Q: A lysine on one helix of the target meets a glutamate and the backbone of the nanobody's CDR3 loop. What suits the surface around it? The target is the DH domain of human Pleckstrin homology domain-containing family G member 6.

Target sequence: HQQEALWELLTTELIYVRKLKIMTDLLAAGLLNLQRVGLLMEVSAETLFGNVPSLIRTHRSFWDEVLGPTLEETRASGQPLDPIGLQSGFLTFGQRFHPYVQYCLRVKQTMAYAREQQETNPLFHAFVQWCEKHKRSGRQMLCDLLIKPHQRITKYPLLLHAVLKRSPEARAQEALNAMIEAVESFLRHINGQ

Starting nanobody: EVQLVESGGGVVQPGRSLRLSCAASGFTIKRYAMHWVRQAPGKGLEWIGNIGPLGLTIYNPSLKSLVTISRDDSTNTLYLQMNSLRAEDTAIYYCARESPGYSGSHLDDLDSWGKGTLVTVSS

Predicted starting complex, target first:
């Protein structure tokens, strides 16, 4: 149903932002704490995580200006979530999500740095293992987190298409198609870098 | 209807290479993160790696030097190249599509799976 698709967009947004905060609040903070006592001084927190705070600010603004007000309107009125309420945020996607341009441009190099450090630096390897909360099918926590922003921006068109598929009203369909095109235009720009 | 059909499995000698294919229908493969997963006899599922919509790949570190994931958007097909095959690479190999909203960090985040293709590495 349409509401289930809208709720998935909101819920997965919160899940995604939590992963960004793991990078700053656990990994970057933990690394800096070790460095204050003289350990891992050779590992660059700026190289690994320097762009992540700007992404967090992007999503804070996105929530405060777009997703939050849409959810509050539903709570206050008792009406279902209105996909048209998302339009202002998604039509300006390229401007709003601009920090992703630099992040995505560098992510391959950042992951290569992370892998090299984990393979050649035993203390850094141990640090990452200590931070790791989950043992999953052989995936590394650090590289898995570092790719999340690149992956997240590719999911917005899929999430919006799921809403569109379940939106019979012509006005909503027109708005959702415009939102999808704005995001896809940004993704083409990212891919062309 | 979403369908994934793996092919290219069979019996292969140790040390050889093999390329598996996964033909996708009912969706555009380019728009999704796509995964390869395998299951050796008597063992659990092992994630091999993925390729995202923008072409960036991530691999299981234990398999990184042995496998390559690629995709051909014009034929809507996902590939797994495996080199220097060993007896322990004997498994059923599955391709799977990542759910739109989820991160793909867990195998539960994969919403569509193929039937698998068996690879037997044997003298």
């Amino acid at each position: 149903h349409q509401q289930e698709a809208l709720w998935e967009l909101l819920t997965t947004e919160l899940i995604y932002v939590r992963k960004l905060k793991i990078m700053t609040d656990l990994l970057a903070a933990g690394l800096l704490n070790l460095q204050r006592v003289g350990l891992l001084m050779e590992v660059s927190a700026e190289t690994l995580f320097g762009n992540v705070p700007s992404l967090i600010r992007t999503h804070r603004s996105f929530w405060d200006e777009v997703l939050g007000p849409t959810l509050e309107e539903t709570r206050a009125s008792g009406q279902p979530l209105d996909p048209i309420g998302l339009q202002s945020g998604f039509l300006t996607f390229g401007q709003r999500f601009h920090p992703y341009v630099q992040y995505c441009l560098r992510v391959k190099q950042t992951m290569a740095y992370a892998r090299e450090q984990q393979e050649t630096n035993p203390l850094f390897h141990a640090f990452v293992q200590w931070c790791e909360k989950h043992k999953r099918s052989g995936r590394q926590m650090l590289c898995d987190l570092l790719i999340k922003p690149h992956q997240r921006i590719t999911k917005y068109p899929l999430l919006l298409h799921a809403v569109l598929k379940r939106s019979p009203e012509a006005r909503a369909q027109e708005a959702l198609n415009a939102m999808i095109e704005a995001v896809e235009s940004f993704l083409r720009h990212i891919n062309g870098q | 209807e979403v369908q994934l059909v793996e092919s290219g499995g069979g019996v292969v000698q140790p040390g050889r290479s093999l390329r598996l294919s996964c033909a996708a229908s009912g969706f555009t493969i380019k728009r999704y993160a796509m995964h390869w997963v395998r299951q050796a006899p008597g063992k659990g599922l092992e994630w091999i790696g993925n390729i995202g919509p923008l072409g960036l790949t991530i691999y299981n570190p234990s398999l990184k030097s042995l496998v390559t994931i690629s995709r051909d958007d014009s034929t809507n097909t996902l590939y797994l190249q495996m080199n220097s095959l060993r007896a322990e690479d004997t498994a059923i190999y599955y391709c799977a599509r990542e759910s739109p909203g989820y991160s793909g960090s867990h195998l539960d985040d994969l919403d569509s799976w193929g039937k698998g293709t068996l690879v037997t590495v044997s003298s």

A: That lysine is the target's Lys155, and the glutamate is the binder's Glu98, counting sequentially along each chain rather than by an antibody scheme. All structures and binding outcomes here come from computation, not measurement. Each variant mutates the parent, meaning the best binder so far.

Q: Gly104 in CDR3 makes a backbone hydrogen bond to the target's Arg139. What does Gly104 to Trp do?

A: The modelled interaction probably gets weaker, so the parent stays. No reliable placement emerges for this variant. The loop may need glycine's small size or flexibility here.

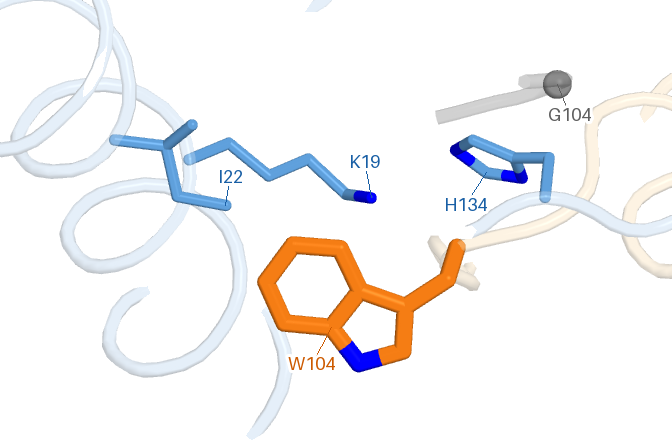
Gly104 to Trp near target Lys19, Ile22 and His134, with the old binder overlaid on the new pose, the old side chain gray, the new one orange and target residues blue. The close-ups each come from a single predicted structure, whose polar contacts are dashed; the text counts only contacts that most of the models share.

Q: What about Lys30 to Arg, Ser99 to Gly and Pro100 to Val? Lys30 in CDR1 has no steady partner, while in CDR3 Ser99 makes a backbone hydrogen bond to target Lys155 and Pro100 rests on Leu158.

A: This variant is far superior by the score and becomes the parent. Arg30 stays free and Gly99 keeps the bond, while Val100 reaches target Glu8, Leu158 and Leu159. The binder's Tyr102 also gains Ile15 and Lys19. Valine plausibly covers the leucine pair better, though the three mutations share the credit.

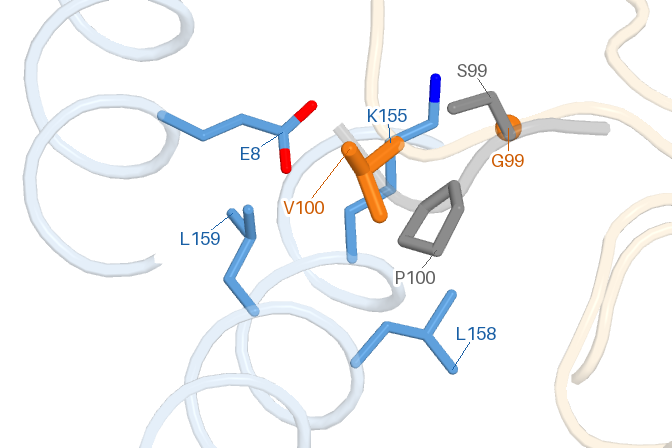
Pro100 to Val and Ser99 to Gly, with target Glu8, Lys155, Leu158 and Leu159.

Q: Ile58 in CDR2 lies against target Met111 and Ile147. How does Ile58 to Met fare?

A: The score is about level, and the parent is kept. Methionine touches the same two residues, while the binder shifts and trades contacts elsewhere. One hydrophobic side chain seems to stand in for the other.

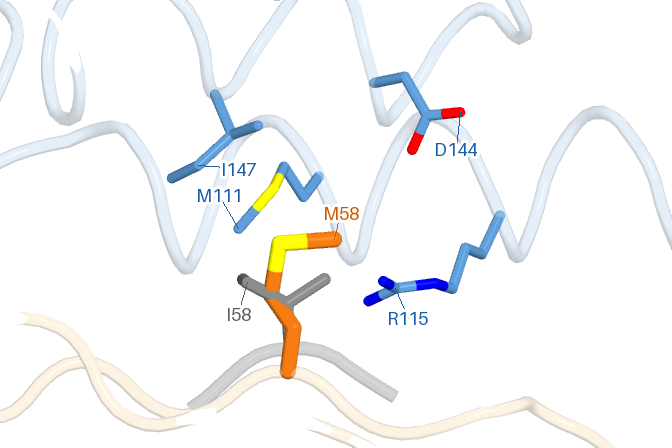
Ile58 to Met, with target Met111, Arg115, Asp144 and Ile147.

Q: Suppose Ile58 to Met comes with Pro53 to Val, at a CDR2 position touching target Thr154?

A: The modelled interaction is essentially unchanged, so neither is carried forward. Val53 still meets Thr154, and in a shifted pose Met58 lies on Cys143 and Ile147. Both swaps preserve nonpolar character, which may be why they are tolerated.

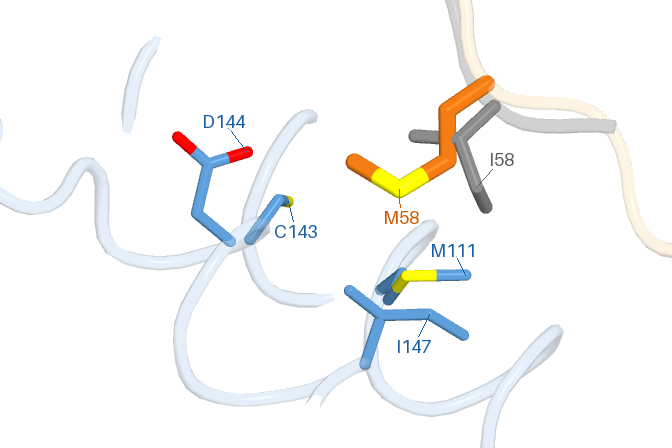
Ile58 to Met, with target Met111, Cys143, Asp144 and Ile147.

Q: In CDR3, Gly101 only grazes target Thr12 and Lys155, while Tyr102 contacts Thr12, Ile15, Tyr16, Lys19 and Lys148. What follows from Gly101 to Tyr with Tyr102 to Gly?

A: The modelled interaction gets stronger, making this the parent. Tyr101 settles against target Glu8 and Leu159, and Gly102 makes a backbone hydrogen bond to Lys155. The binder's Ser103 and Ser105 gain hydrogen bonds to Lys148, although Val100 loses Glu8. Moving the ring may let the whole loop sit better, but the two mutations are not separated.

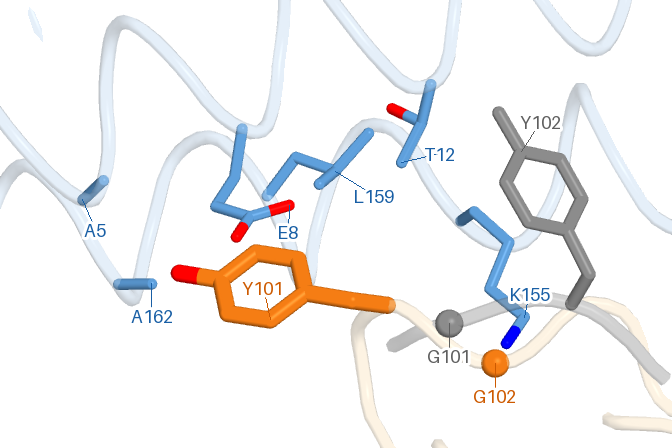
Gly101 to Tyr and Tyr102 to Gly, with target Glu8, Thr12, Lys155 and Leu159.

Q: Tyr32 in CDR1 touches target Leu158, Gly99 bonds to Lys155, and Tyr101 meets Glu8 and Leu159. What about Tyr32 to Leu, Gly99 to Tyr and Tyr101 to Trp?

A: By the score this is far inferior, and it is dropped. The prediction settles on no dependable pose. Added bulk in CDR3 could be responsible, though this variant alone cannot locate the problem.

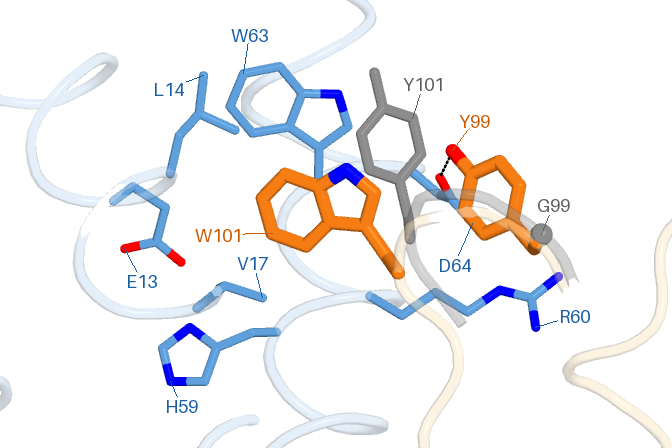
Tyr101 to Trp and Gly99 to Tyr, with target Glu13, Leu14, His59 and Trp63.

Q: In CDR2, Pro53 touches target Thr154, and Leu54 sits among His150, Thr154, Leu187 and Asn191. How do Pro53 to Arg and Leu54 to Trp compare?

A: They weaken the modelled interaction, and the parent stands. Yet Arg53 forms a salt bridge with target Glu184, and Trp54 keeps leucine's partners while adding Cys104, Ile153 and Ile190. The contacts do not explain the loss: touching more of the target need not mean fitting it better.

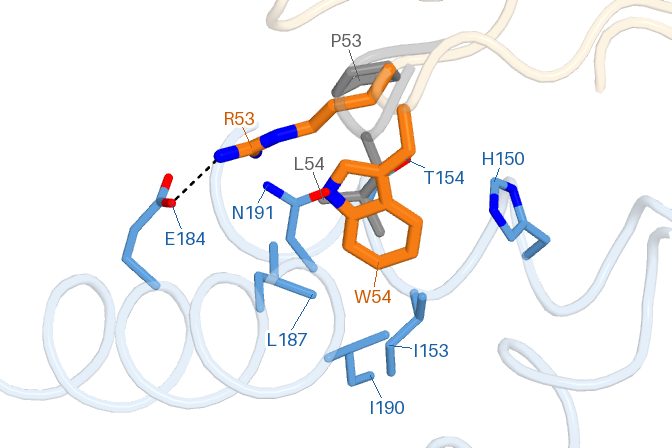
Leu54 to Trp and Pro53 to Arg, with target His150, Thr154, Glu184, Leu187 and Ile190.

Q: Leu56 in CDR2 lies on target Ile147 and His150, and Tyr101 on Glu8 and Leu159. What happens with Leu56 to Asn and Tyr101 to Gln?

A: The modelled interaction gets much weaker, so both are discarded. Asn56 retains only Ile147, and Gln101 moves to Thr12. The binder shifts, with Pro53 and Leu54 losing target Thr154. Polar amides probably replace these packing side chains poorly, though either could account for most of the loss.

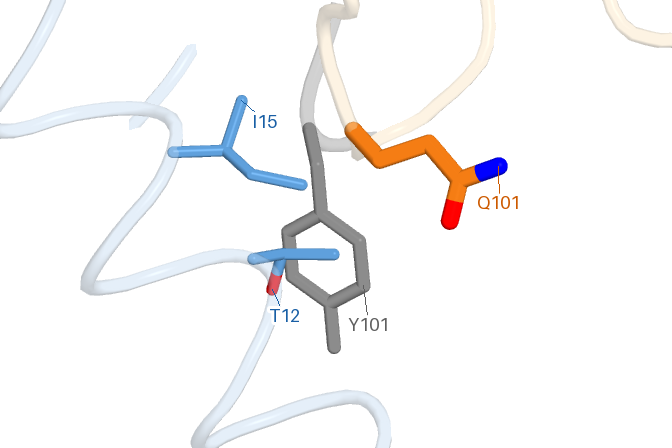
Tyr101 to Gln, with target Thr12 and Ile15.

Q: And Leu56 to Asp alone, from that same place on Ile147 and His150?

A: It is far inferior by the score and is not kept. No trustworthy pose is found. A likely reason is that a short, charged side chain is costly to bury where leucine covers nonpolar surface.

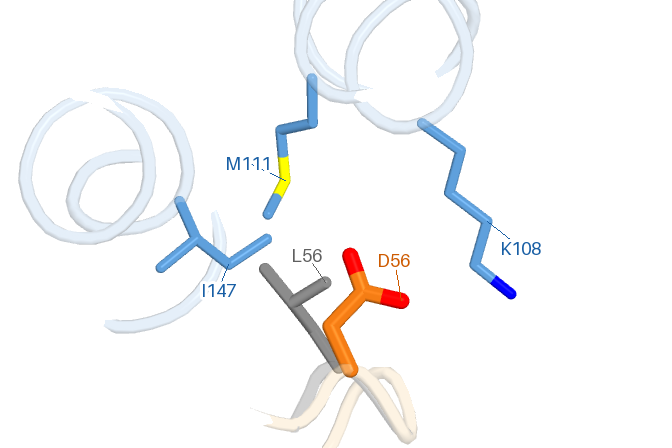
Leu56 to Asp, with target Lys108, Met111 and Ile147.

Q: In CDR3, Val100 contacts target Lys155, Leu158 and Leu159, Ser105 hydrogen-bonds to Lys148, and Asp109 has no lasting contact. What of Val100 to Ile, Ser105 to Gly and Asp109 to Tyr?

A: A much weaker modelled interaction leaves the parent in place. Ile100 holds only Leu158, and neither Gly105 nor Tyr109 engages the target steadily. Poorer fit at the leucines and the missing serine hydroxyl may both matter, despite new hydrogen bonds from the binder's Ser103.

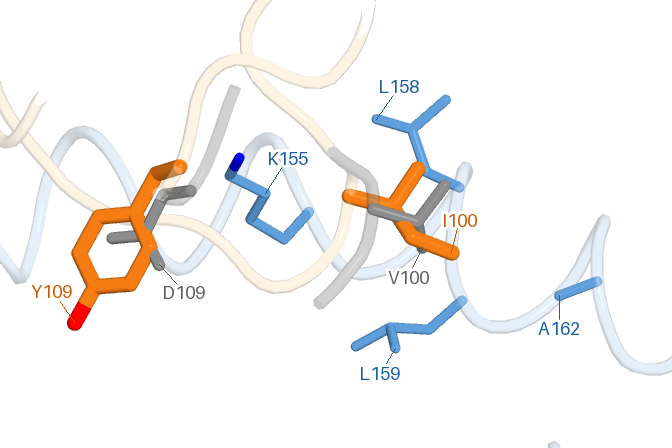
Val100 to Ile and Asp109 to Tyr, with target Lys155, Leu158, Leu159 and Ala162.

Q: What does Pro53 to Val do by itself, beside target Thr154?

A: The score hardly moves, and proline stays. Valine keeps the Thr154 contact, with small exchanges elsewhere, suggesting that either compact side chain serves.

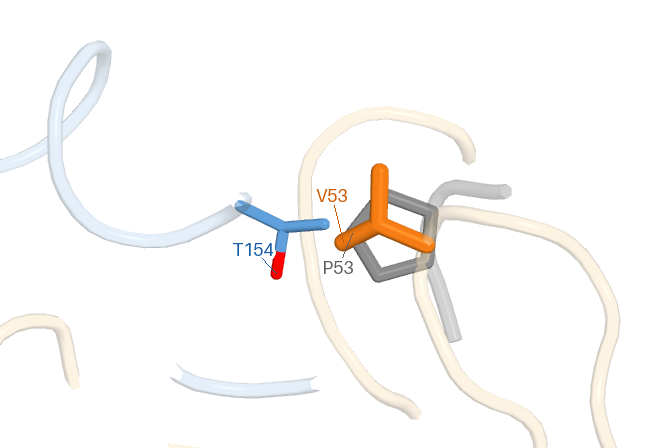
Pro53 to Val, with target Thr154.

Q: And Gly99 to Tyr by itself, where glycine has its backbone bond to target Lys155?

A: The variant is far inferior by the score and is set aside, with no convincing placement. This mutation could therefore suffice to explain the earlier triple that contains it. Since glycine and serine both allow the bond, the position probably lacks room for a ring.

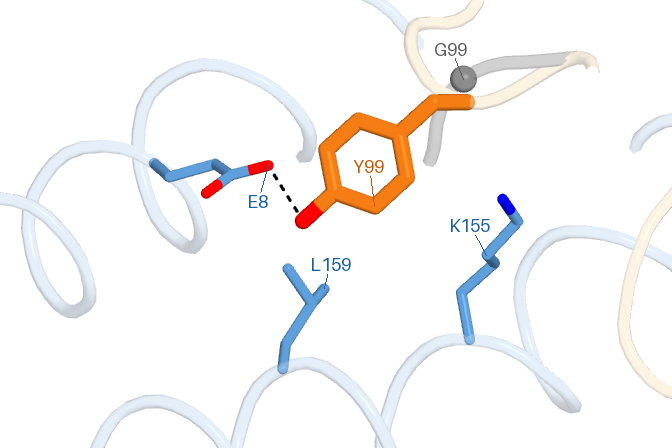
Gly99 to Tyr, with target Glu8, Lys155 and Leu159.

Q: Gly99, Val100 and Tyr101 together cover target Glu8, Lys155, Leu158 and Leu159. What about Gly99 to Ser, Val100 to Pro and Tyr101 to Gly?

A: The modelled interaction gets weaker, and the parent is retained. Ser99 keeps the Lys155 bond, Pro100 touches only Leu158, and Gly101 makes a backbone bond to Glu8. None of them covers Leu159, a plausible cause, although CDR2 contacts also rearrange.

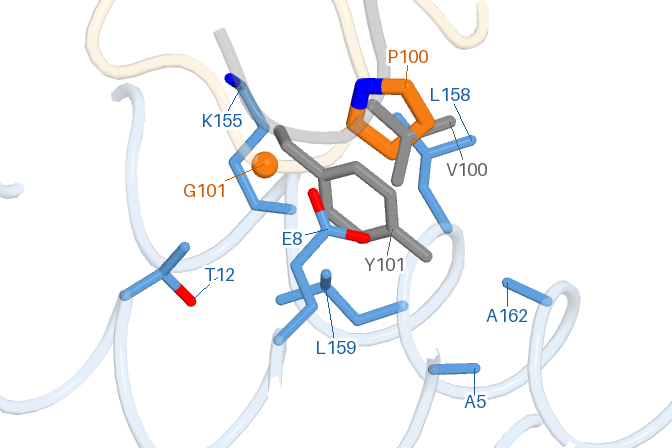
Tyr101 to Gly and Val100 to Pro, with target Glu8, Lys155, Leu158 and Leu159.

Q: In this parent, Ile58 still rests on target Met111 and Ile147. How does Ile58 to Met do here?

A: It is slightly superior by the score and becomes the parent. Met58 lies along target Cys143, Asp144 and Ile147, while the binder's Leu56 gains Met111 and its framework Pro61 gains Met141. The same mutation is neutral with the earlier CDR3, so any benefit from the flexible side chain seems small and dependent on context.

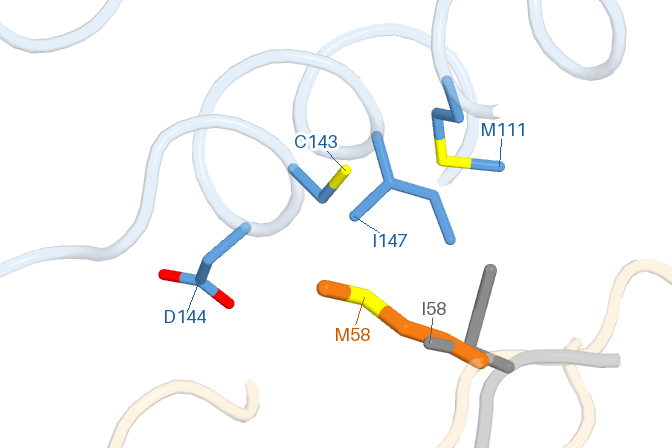
Ile58 to Met, with target Met111, Cys143, Asp144 and Ile147.

Q: Arg31 in CDR1 hydrogen-bonds to target His161, Leu56 touches Lys108, Met111, Ile147 and His150, and Val100 meets Lys155 and the leucine pair. What about Arg31 to Ser, Leu56 to Phe and Val100 to Pro?

A: Together they give a weaker modelled interaction and are not adopted. Ser31 merely brushes Leu158, Phe56 keeps leucine's partners, and Pro100 gives up Lys155 and Leu159. The lost contacts point toward positions 31 and 100, without clearing phenylalanine.

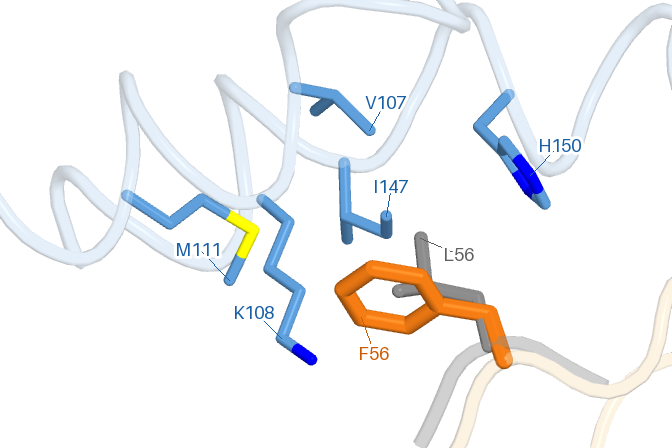
Leu56 to Phe, with target Val107, Lys108, Met111, Ile147 and His150.

Q: With Met58 in place, what comes of Pro53 to Val at the contact with target Thr154?

A: It roughly ties with the parent, which stays. Val53 touches Thr154 as proline does, and nearby contacts reshuffle. The two again appear interchangeable.

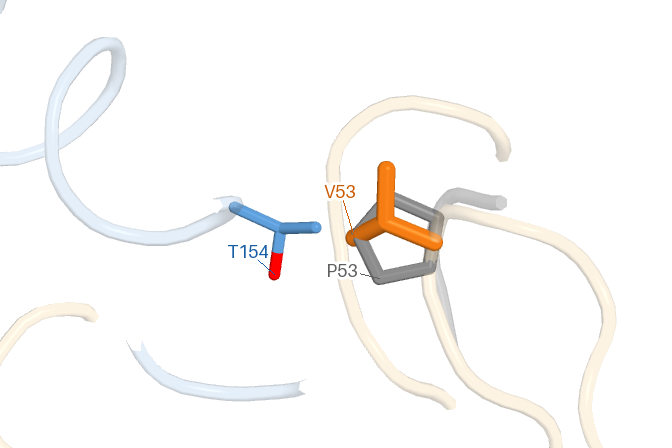
Pro53 to Val, beside target Thr154.

Q: Which design ranks highest overall?

A: The one carrying Lys30 to Arg, Ile58 to Met, Ser99 to Gly, Pro100 to Val, Gly101 to Tyr and Tyr102 to Gly. It is far superior to the start by the score, and its interface is predicted with confidence.

Its sequence: EVQLVESGGGVVQPGRSLRLSCAASGFTIRRYAMHWVRQAPGKGLEWIGNIGPLGLTMYNPSLKSLVTISRDDSTNTLYLQMNSLRAEDTAIYYCAREGVYGSGSHLDDLDSWGKGTLVTVSS

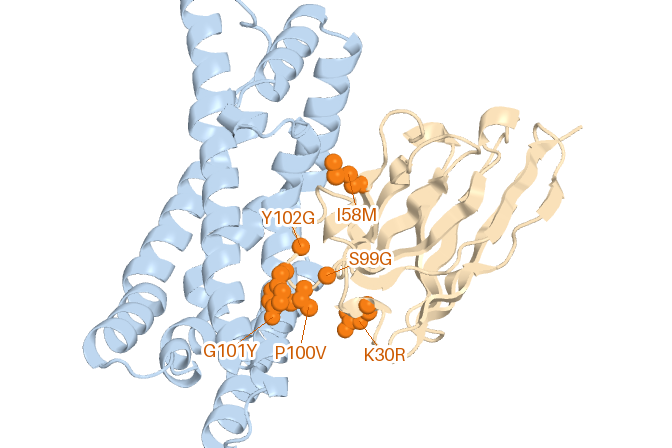
The whole complex, with the target pale blue, the binder pale orange and side chains that differ from the start as orange spheres.

Q: So what does this target want from a binder?

A: The predictions favor a CDR3 that surrounds target Lys155 with a salt bridge from Glu98 and backbone hydrogen bonds from Gly99, Val100 and Gly102. Val100 and Tyr101 cover the target's Leu158, Leu159 and Glu8, while Ser103 and Ser105 bond to its Lys148.

In CDR2 they favor moderately sized nonpolar side chains: proline or valine at 53, leucine at 54 and 56, and methionine or isoleucine at 58. They disfavor tyrosine at 99, aspartate at 56 and probably tryptophan at 104. Judged only as pairs, arginine and tryptophan at 53 and 54, and amides at 56 and 101, are also best avoided.